Nanobody recognition of the bacterial acyl-coenzyme A thioesterase PaaI

The target, PaaI: MDDPNITYAREIVAKDPMASFLGIRLEEVRRAYARLSVEVRPEYLNAHDRAHGMILSSMIDQAAAVAANSMEDDVLLVELKINYLAAAVPGERITAEARPVDIKKSLSLWTVDVRGASGTLVATGHALGYHRIRNKREGKKGGR

The starting nanobody, numbered sequentially like the target: EVQLVESGGGLVQAGGSLRLSCVASGIISLKYSTAWYRQPPGNERDWVATIYKDIIYYADSVKGRFTVSRDNAKNTLYLQMNSLEPEDTATYYCWDQAEQIWGQGTLVTVSS

The two are predicted to dock like this:
């Protein structure tokens, strides 16, 4: 039986309109883990004919979002810090892998590595997730 | 506490239609997902459809035949099932992401 939280991450988060538009492919999702890939299209190039930092940051953001939303909480990323370390070339398929650094009740911190086809580390980042827990003791429930 | 109660299951002939309801006893947030799953006899529970922020997602096996809708005033999620096939026979469950809860399920049997 599929965990409904994994199903949500796979079928909803990983397939959201931005990921679909950019052609980002989900390779694997497990609890608190995601691996994605994308081909560097001509539309993703910077002025030096290399993958734009914007596609690299999109991979990091999406991988962290999928991994964070594979768990019980609905998680919104609220901070993303990225280091761009090497170039990726047109036509290359780059891979992002998200893993937890620390998961707390209200916050979680994620590391994401983006690697080129050869395994070279192209970018790495941290994403801070805010856990939107709406269950107990909120004033939204009826009867109060 | 929030509880989910499914209803509307029953016996129906192939090609027929049925509408299931999932009623929540408390407030279901529109900012989180709510979903339908089904468990065929002797098999694992399979995802059917999810509604999230008024966008509806369907498993490939039910696209074009099943429709999800929501009535916020009644805290009710619906599953309209058309063109039913014997393979749709299952216990149907609703799931709420925010509360992380399942309903008790409603049995749908599609006969030849």
């Amino acid at each position: 039986m599929d965990d409904p939280n994994i199903t949500y991450a796979r079928e909803i988060v990983a397939k959201d309109p931005m990921a679909s538009f950019l052609g980002i492919r989900l390779e694997e999702v497990r609890r608190a883990y995601a691996r994605l890939s994308v081909e560097v299209r001509p539309e993703y190039l910077n002025a030096h004919d290399r993958a734009h930092g914007m596609i690299l940051s999109s991979m990091i953001d999406q991988a962290a979002a999928v991994a964070a939303n594979s768990m019980e909480d609905d998680v919104l990323l609220v901070e993303l810090k990225i280091n761009y370390l090497a170039a990726a070339v047109p036509g290359e398929r780059i891979t992002a892998e998200a893993r937890p650094v620390d998961i707390k009740k209200s916050l979680s911190l994620w590391t994401v590595d983006v690697r080129g086809a050869s395994g070279t580390l192209v970018a790495t980042g941290h994403a801070l997730g805010y856990h939107r827990i709406r269950n107990k003791r909120e004033g939204k429930k009826g009867g109060r | 506490e929030v509880q989910l109660v499914e209803s509307g299951g029953g016996l129906v002939q192939a090609g027929g239609s049925l509408r299931l309801s999932c009623v929540a006893s408390g407030i279901i947030s529109l900012k989180y997902s709510t979903a339908w799953y089904r468990q065929p006899p002797g098999n694992e529970r399979d995802w059917v459809a999810t509604i999230y922020k008024d966008i509806i997602y369907y498993a490939d096996s039910v696209k074009g035949r099943f429709t999800v809708s929501r009535d916020n005033a009644k805290n009710t999620l619906y599953l309209q099932m058309n063109s039913l096939e014997p393979e749709d026979t299952a216990t149907y469950y609703c799931w709420d992401q925010a509360e992380q809860i399942w309903g008790q399920g409603t049995l749908v049997t599609v006969s030849s």

All structures and binding outcomes here were predicted by computation, and none came from an assay.

Following the binder changes Y32→N, T50→L and Q100→L, the target was predicted to be bound far worse than by the starting design, the first baseline. Y32, in CDR1, had rested against target D74, R132 and R134, and T50, in CDR2, against target I12. Q100, in CDR3, had hydrogen-bonded to target N5 and the backbone of E72, which a leucine side chain cannot do. The mutant could not be placed reliably, so its own contacts were unknown.

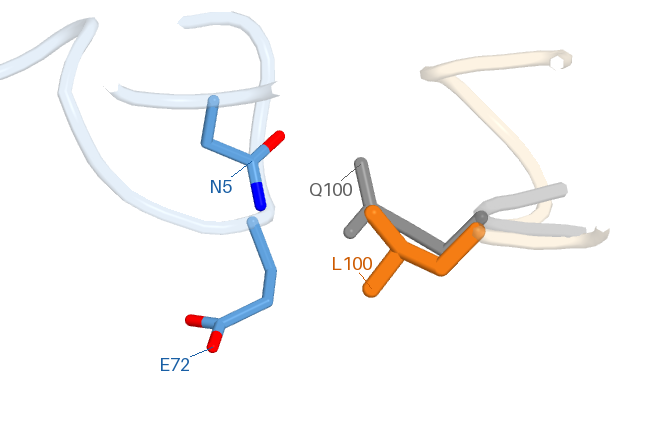
Q100→L near target N5 and E72, overlaid on the baseline pose, with the old side chain gray, the new one orange and target residues blue. Here and below, any dashes link polar atoms that lie close in one sampled model; some don't hold up in repeat predictions, and the text doesn't count them.

When the binder carried S33→K, Y52→W and Y57→N, its predicted affinity fell. S33 had lain against target Y8 and Y57 against I12, while Y52 only brushed the surface. Added bulk at 33 and 52 may have crowded the helix bearing those target residues, but the model settled on no arrangement that could show this.

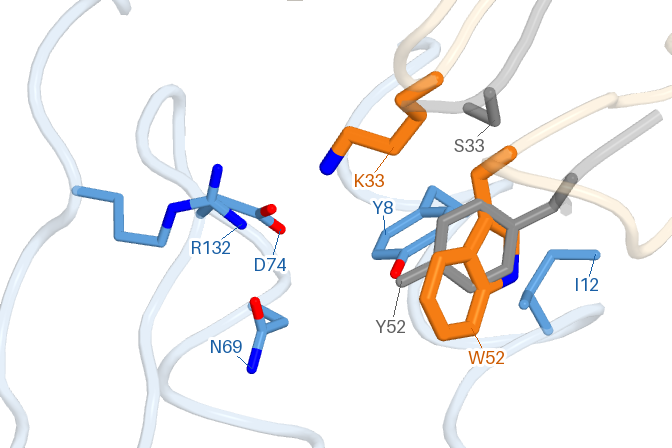
S33→K and Y52→W with target Y8, I12, D74 and R132.

In this binder, I27→V, Y32→I, W95→Y and Q97→R together reduced predicted binding. I27 had hardly reached the target, but the other changes replaced Y32 and the CDR3 side chains that covered target P4 (W95) and Y8 (Q97). The mutant's position was uncertain, and no single change could be blamed.

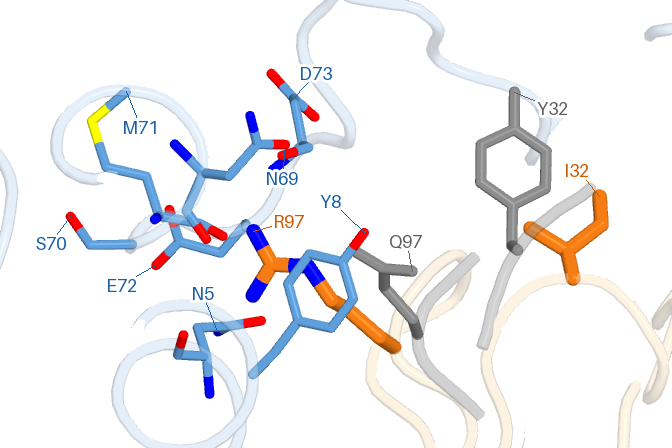
Q97→R and Y32→I overlaid on the baseline pose, with target N5, Y8 and N69 to D73.

Y52→N, made alone, was favorable for predicted binding. The tyrosine had only grazed target Y8, I12, D74 and R132, whereas the asparagine packed against I12. The smaller side chain probably fitted more easily beside the target helix, where the ring had added bulk without close contact. This mutant became the baseline.

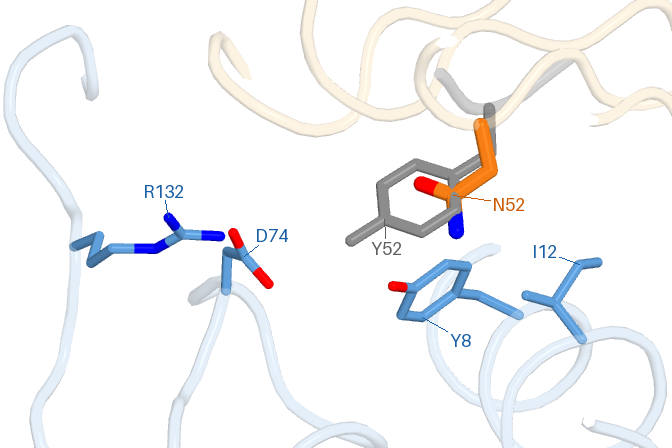
Y52→N with target Y8, I12, D74 and R132.

The CDR3 changes W95→V, E99→Q and Q100→E counted as a heavy loss for predicted binding. Valine offered target P4 much less surface than tryptophan had, and E99 had been only loosely near target K136 and R137. Glutamate at 100 could no longer donate a hydrogen bond and would bring negative charge toward target E72. These explanations remained inferences, since no dependable pose emerged.

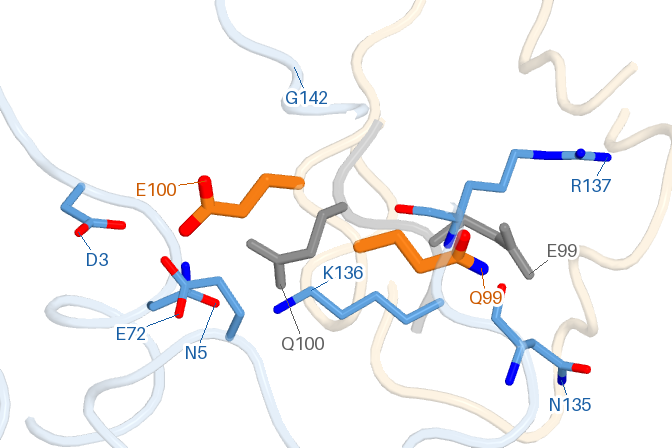
Q100→E and E99→Q overlaid on the baseline pose, with target N5, E72, K136 and R137.

Following Y32→W, T50→R, Y57→F and Q100→R, the target was expected to be bound far worse than by the baseline. Y32 had by then been packing only on target D74, while T50 and Y57 both met I12. A long, charged arginine at 50 seemed a poor match for that nonpolar contact, and Q100's hydrogen-bonding amide was also gone. The mutant's placement was unresolved.

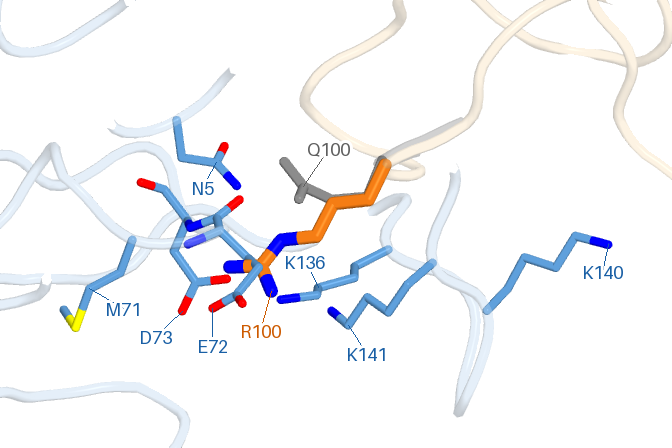
Q100→R overlaid on the baseline pose, with target N5, M71, E72 and D73.

When the binder carried A98→Q alone, its computed affinity fell sharply. The alanine, in CDR3, had made only glancing contact with target K136, and the mutant yielded no trustworthy complex. The contacts did not explain so large an effect.

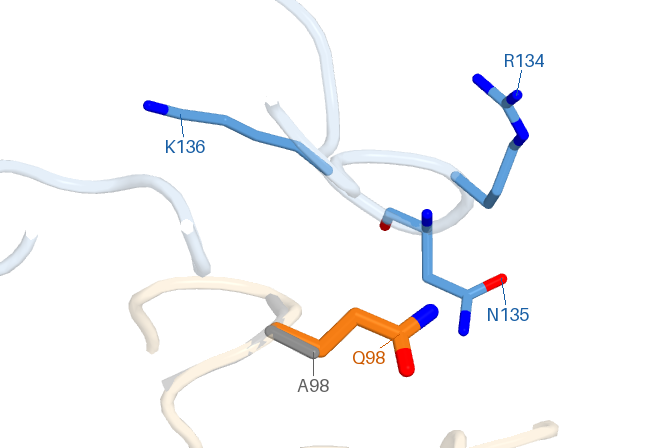
A98→Q overlaid on the baseline pose, with target R134, N135 and K136.

In this binder, Y32→L, N52→R and A98→G greatly reduced modelled binding. They replaced the ring that lay on target D74 and put a long side chain where the compact asparagine had met I12. Glycine may also have loosened CDR3. Without a credible pose, these effects could not be separated.

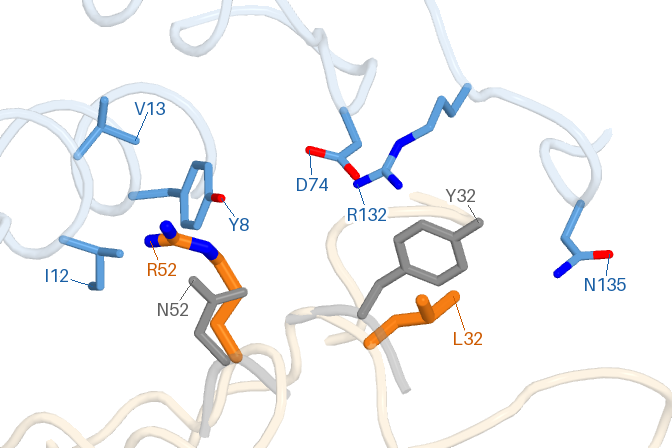
N52→R and Y32→L overlaid on the baseline pose, with target Y8, I12, D74 and R132.

The combination of Y57→L, A98→L and Q100→R was strongly unfavorable for predicted binding. Leucine could in principle have kept Y57's nonpolar contact with target I12, but A98 was enlarged, and arginine may have been too long to reproduce Q100's bonds to target N5 and E72. Where the mutant would sit was unclear.

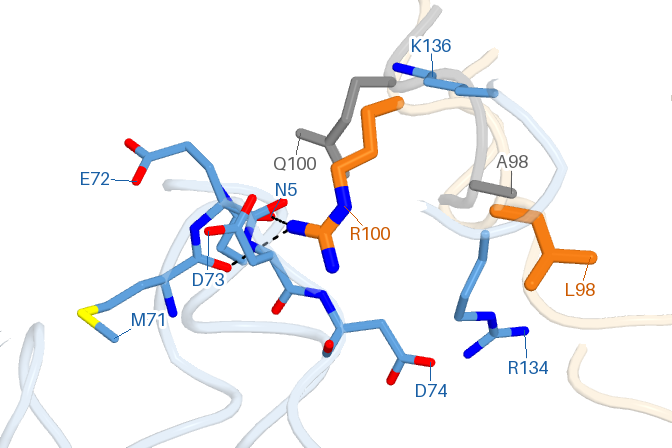
Q100→R and A98→L with target N5, E72, R134 and K136.

The CDR2 changes T50→I, K53→N and Y57→D amounted to a large loss in predicted affinity. Removing K53 should have eased a repulsion from target R132. However, both T50 and Y57 had packed on target I12, and aspartate at 57 would put a negative charge beside that nonpolar residue and near target E11. No reliable structure was available to confirm this.

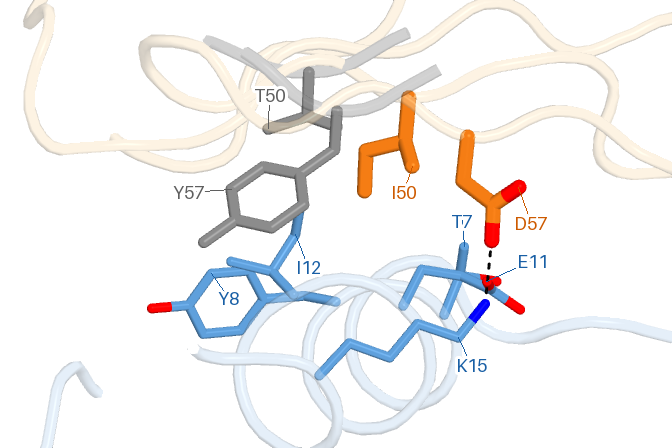
T50→I and Y57→D with target Y8, E11, I12 and K15.

Following K31→R, Y57→K and Q97→R, the target was predicted to be bound far better than by the baseline. Q97 had simply packed on target Y8. R97 kept that contact, hydrogen-bonded to target N5 and the backbone of M71 and D73, and formed a salt bridge with D74. Arginine suits such a site, because its long stem can lie along a ring while its charged tip donates hydrogen bonds to an acidic loop.

Position 31 made no lasting contact before or after, and K57 still packed on target I12. The binder shifted, bringing I55 onto target P17 and W95 onto N5, while Y32 left D74. R97 was the likeliest source of the gain, although it was not tested alone and had already appeared in a mutant that fared worse. All three changes entered the baseline.

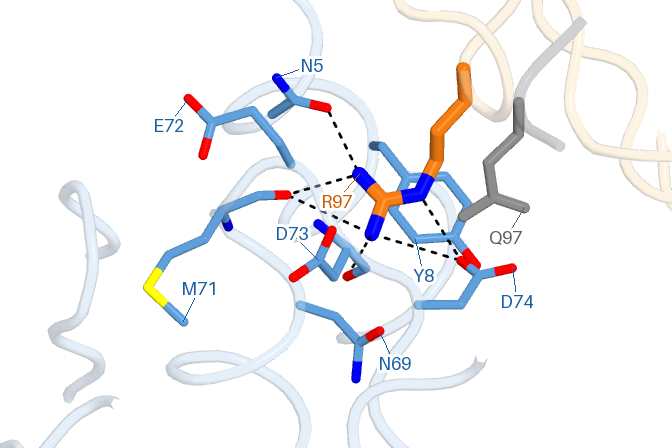
Q97→R with target N5, Y8, M71, D73 and D74.

When the binder carried K57→Y, R97→A, E99→N and Q100→D, its predicted affinity dropped steeply. Alanine could supply neither R97's hydrogen bonds nor its salt bridge to target D74, and aspartate replaced Q100's neutral amide beside target E72. These losses probably mattered more than the changes at 57 and 99, though the mutant had no well-defined position.

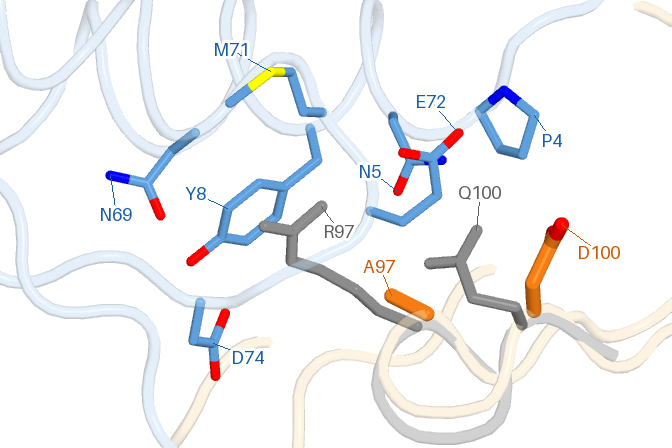
R97→A and Q100→D overlaid on the baseline pose, with target N5, Y8, E72 and D74.

In this binder, R31→D, K57→Y, R97→V and Q100→N severely reduced computed binding. R31 had had no steady partner, and K57 had lain on target I12. Valine could not stand in for R97's charged tip, and asparagine kept Q100's amide on a stem perhaps too short to reach target N5 and E72. Again, the complex could not be modelled with confidence.

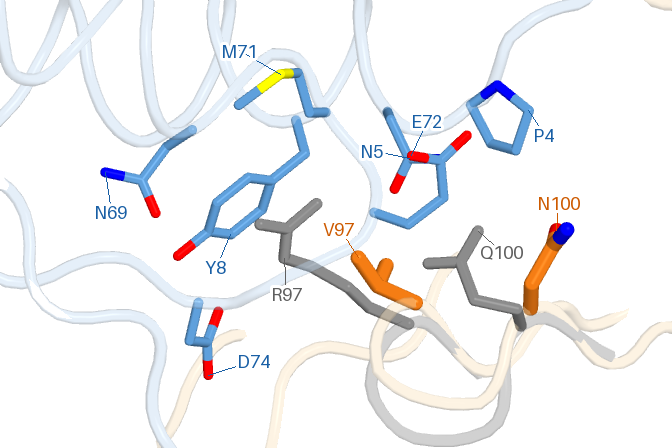
R97→V and Q100→N overlaid on the baseline pose, with target N5, Y8, E72 and D74.

K57→F, on its own, was highly unfavorable for predicted binding. The phenylalanine kept the contact with target I12 and added T7 and E11, but the binder moved. Framework W47 left T7 and E11 for target D2 and P4, framework Y37 lost P4, and binder D60 gained a backbone hydrogen bond to D2. The ring's wider contact apparently came at the expense of the framework's fit along the helix.

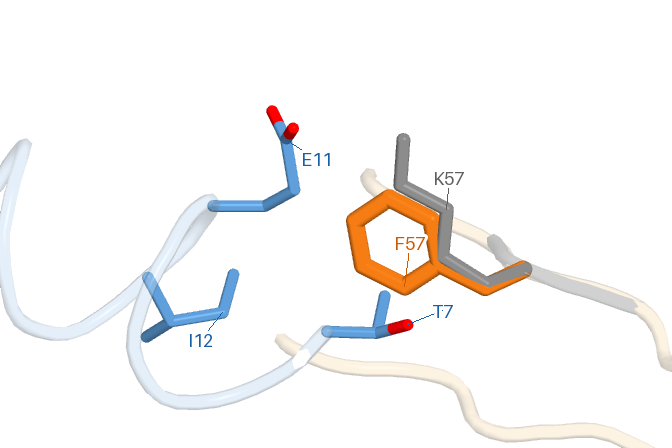
K57→F with target T7, E11 and I12, the old binder overlaid on the new pose.

The set K53→L, D54→R, K57→Y and A98→Q counted as a gain for predicted binding. Positions 53 and 54 had no steady target contact before or after, and Q98 only skimmed target K136. Y57 packed on target K15 as well as I12, and R97 now also hydrogen-bonded to N69. Tyrosine's hydroxyl may suit this partly polar edge better than phenylalanine's bare ring, but no change could be credited separately. The contacts did not explain why Q98, so costly earlier, was tolerated here. All four changes joined the baseline.

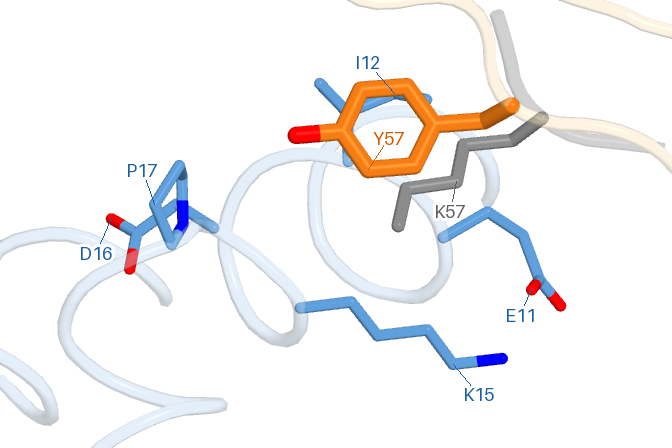
K57→Y with target E11, I12, K15 and P17.

Following T50→V, R97→Q and Q98→P, the target was expected to be bound far worse than by the baseline. Glutamine lacked the charge and reach with which R97 had engaged target D74 and the neighboring backbone. Valine removed T50's hydroxyl beside target I12, and proline may have distorted CDR3. The pose was too uncertain to distinguish among these causes.

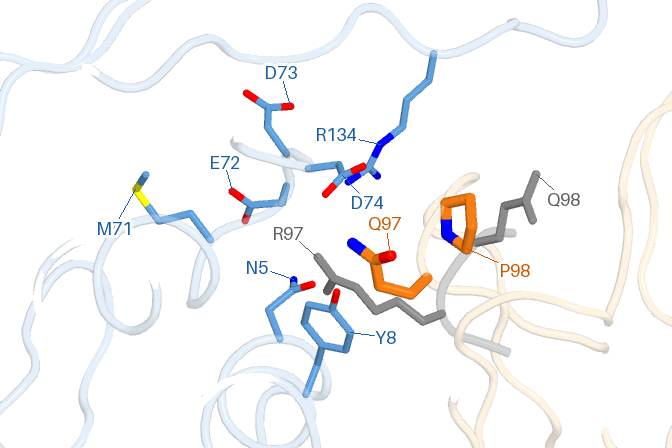
R97→Q and Q98→P with target N5, Y8, M71, D73 and D74.

When the binder carried S33→A, N52→K, R97→A and E99→N, its modelled affinity fell a long way. A97 barely reached target E72, and position 99 still had no steady partner. A33 packed on target Y8, while K52 left I12 to hydrogen-bond with Y8 and form a salt bridge with D74. The binder shifted, bringing R31 close to the like-charged target R132, and T50, I55 and Y57 lost their contacts with target I12, P17 and K15, respectively. A salt bridge to D74 from another position was evidently not enough to offset these losses.

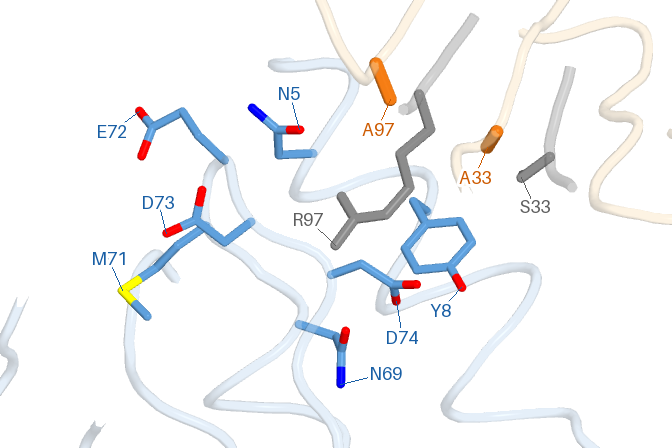
R97→A and S33→A with target N5, Y8, N69 and D74.

The best design overall carried K31→R, Y52→N, K53→L, D54→R, Q97→R and A98→Q, with tyrosine restored at 57. It had a confidently modelled interface and was predicted to bind far better than the starting nanobody.

Its sequence: EVQLVESGGGLVQAGGSLRLSCVASGIISLRYSTAWYRQPPGNERDWVATINLRIIYYADSVKGRFTVSRDNAKNTLYLQMNSLEPEDTATYYCWDRQEQIWGQGTLVTVSS

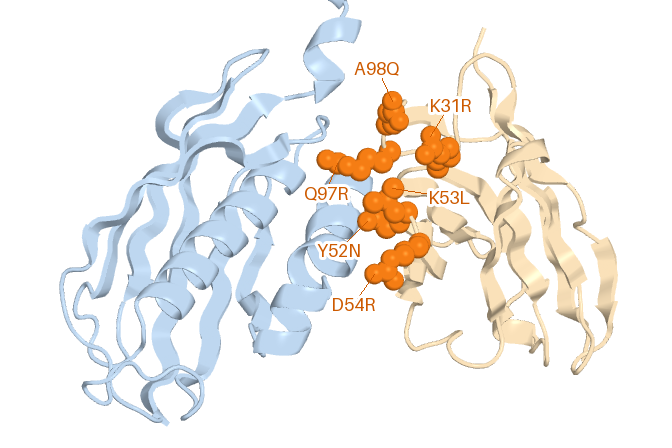
The final complex, with the target pale blue, the binder pale orange and the side chains that differ from the start as orange spheres.

The predictions favored a binder that covered the target's N-terminal helix and hydrogen-bonded to the loop from M71 to D74. In CDR3, they favored arginine at 97, lying on target Y8 and reaching N5, N69, the loop backbone and D74, along with glutamine at 100 for target N5 and E72. Every mutant that gave up either residue fared worse, although always alongside other changes.

Along the helix, the favored design placed aromatic side chains, Y37, W95 and W102, on target P4, and W47 on T7 and E11, while binder E44 and R45 met target M1. Around target I12, it used the compact, polar T50 and N52 together with Y57, which also reached K15, and binder I55 gave target P17 a nonpolar partner. The predictions argued against phenylalanine at 57 and, less directly, against bulky replacements at 50 and 52 or acidic ones at 57 and 100. New contacts were not favored when they came with a shift that cost the binder its existing fit along the helix.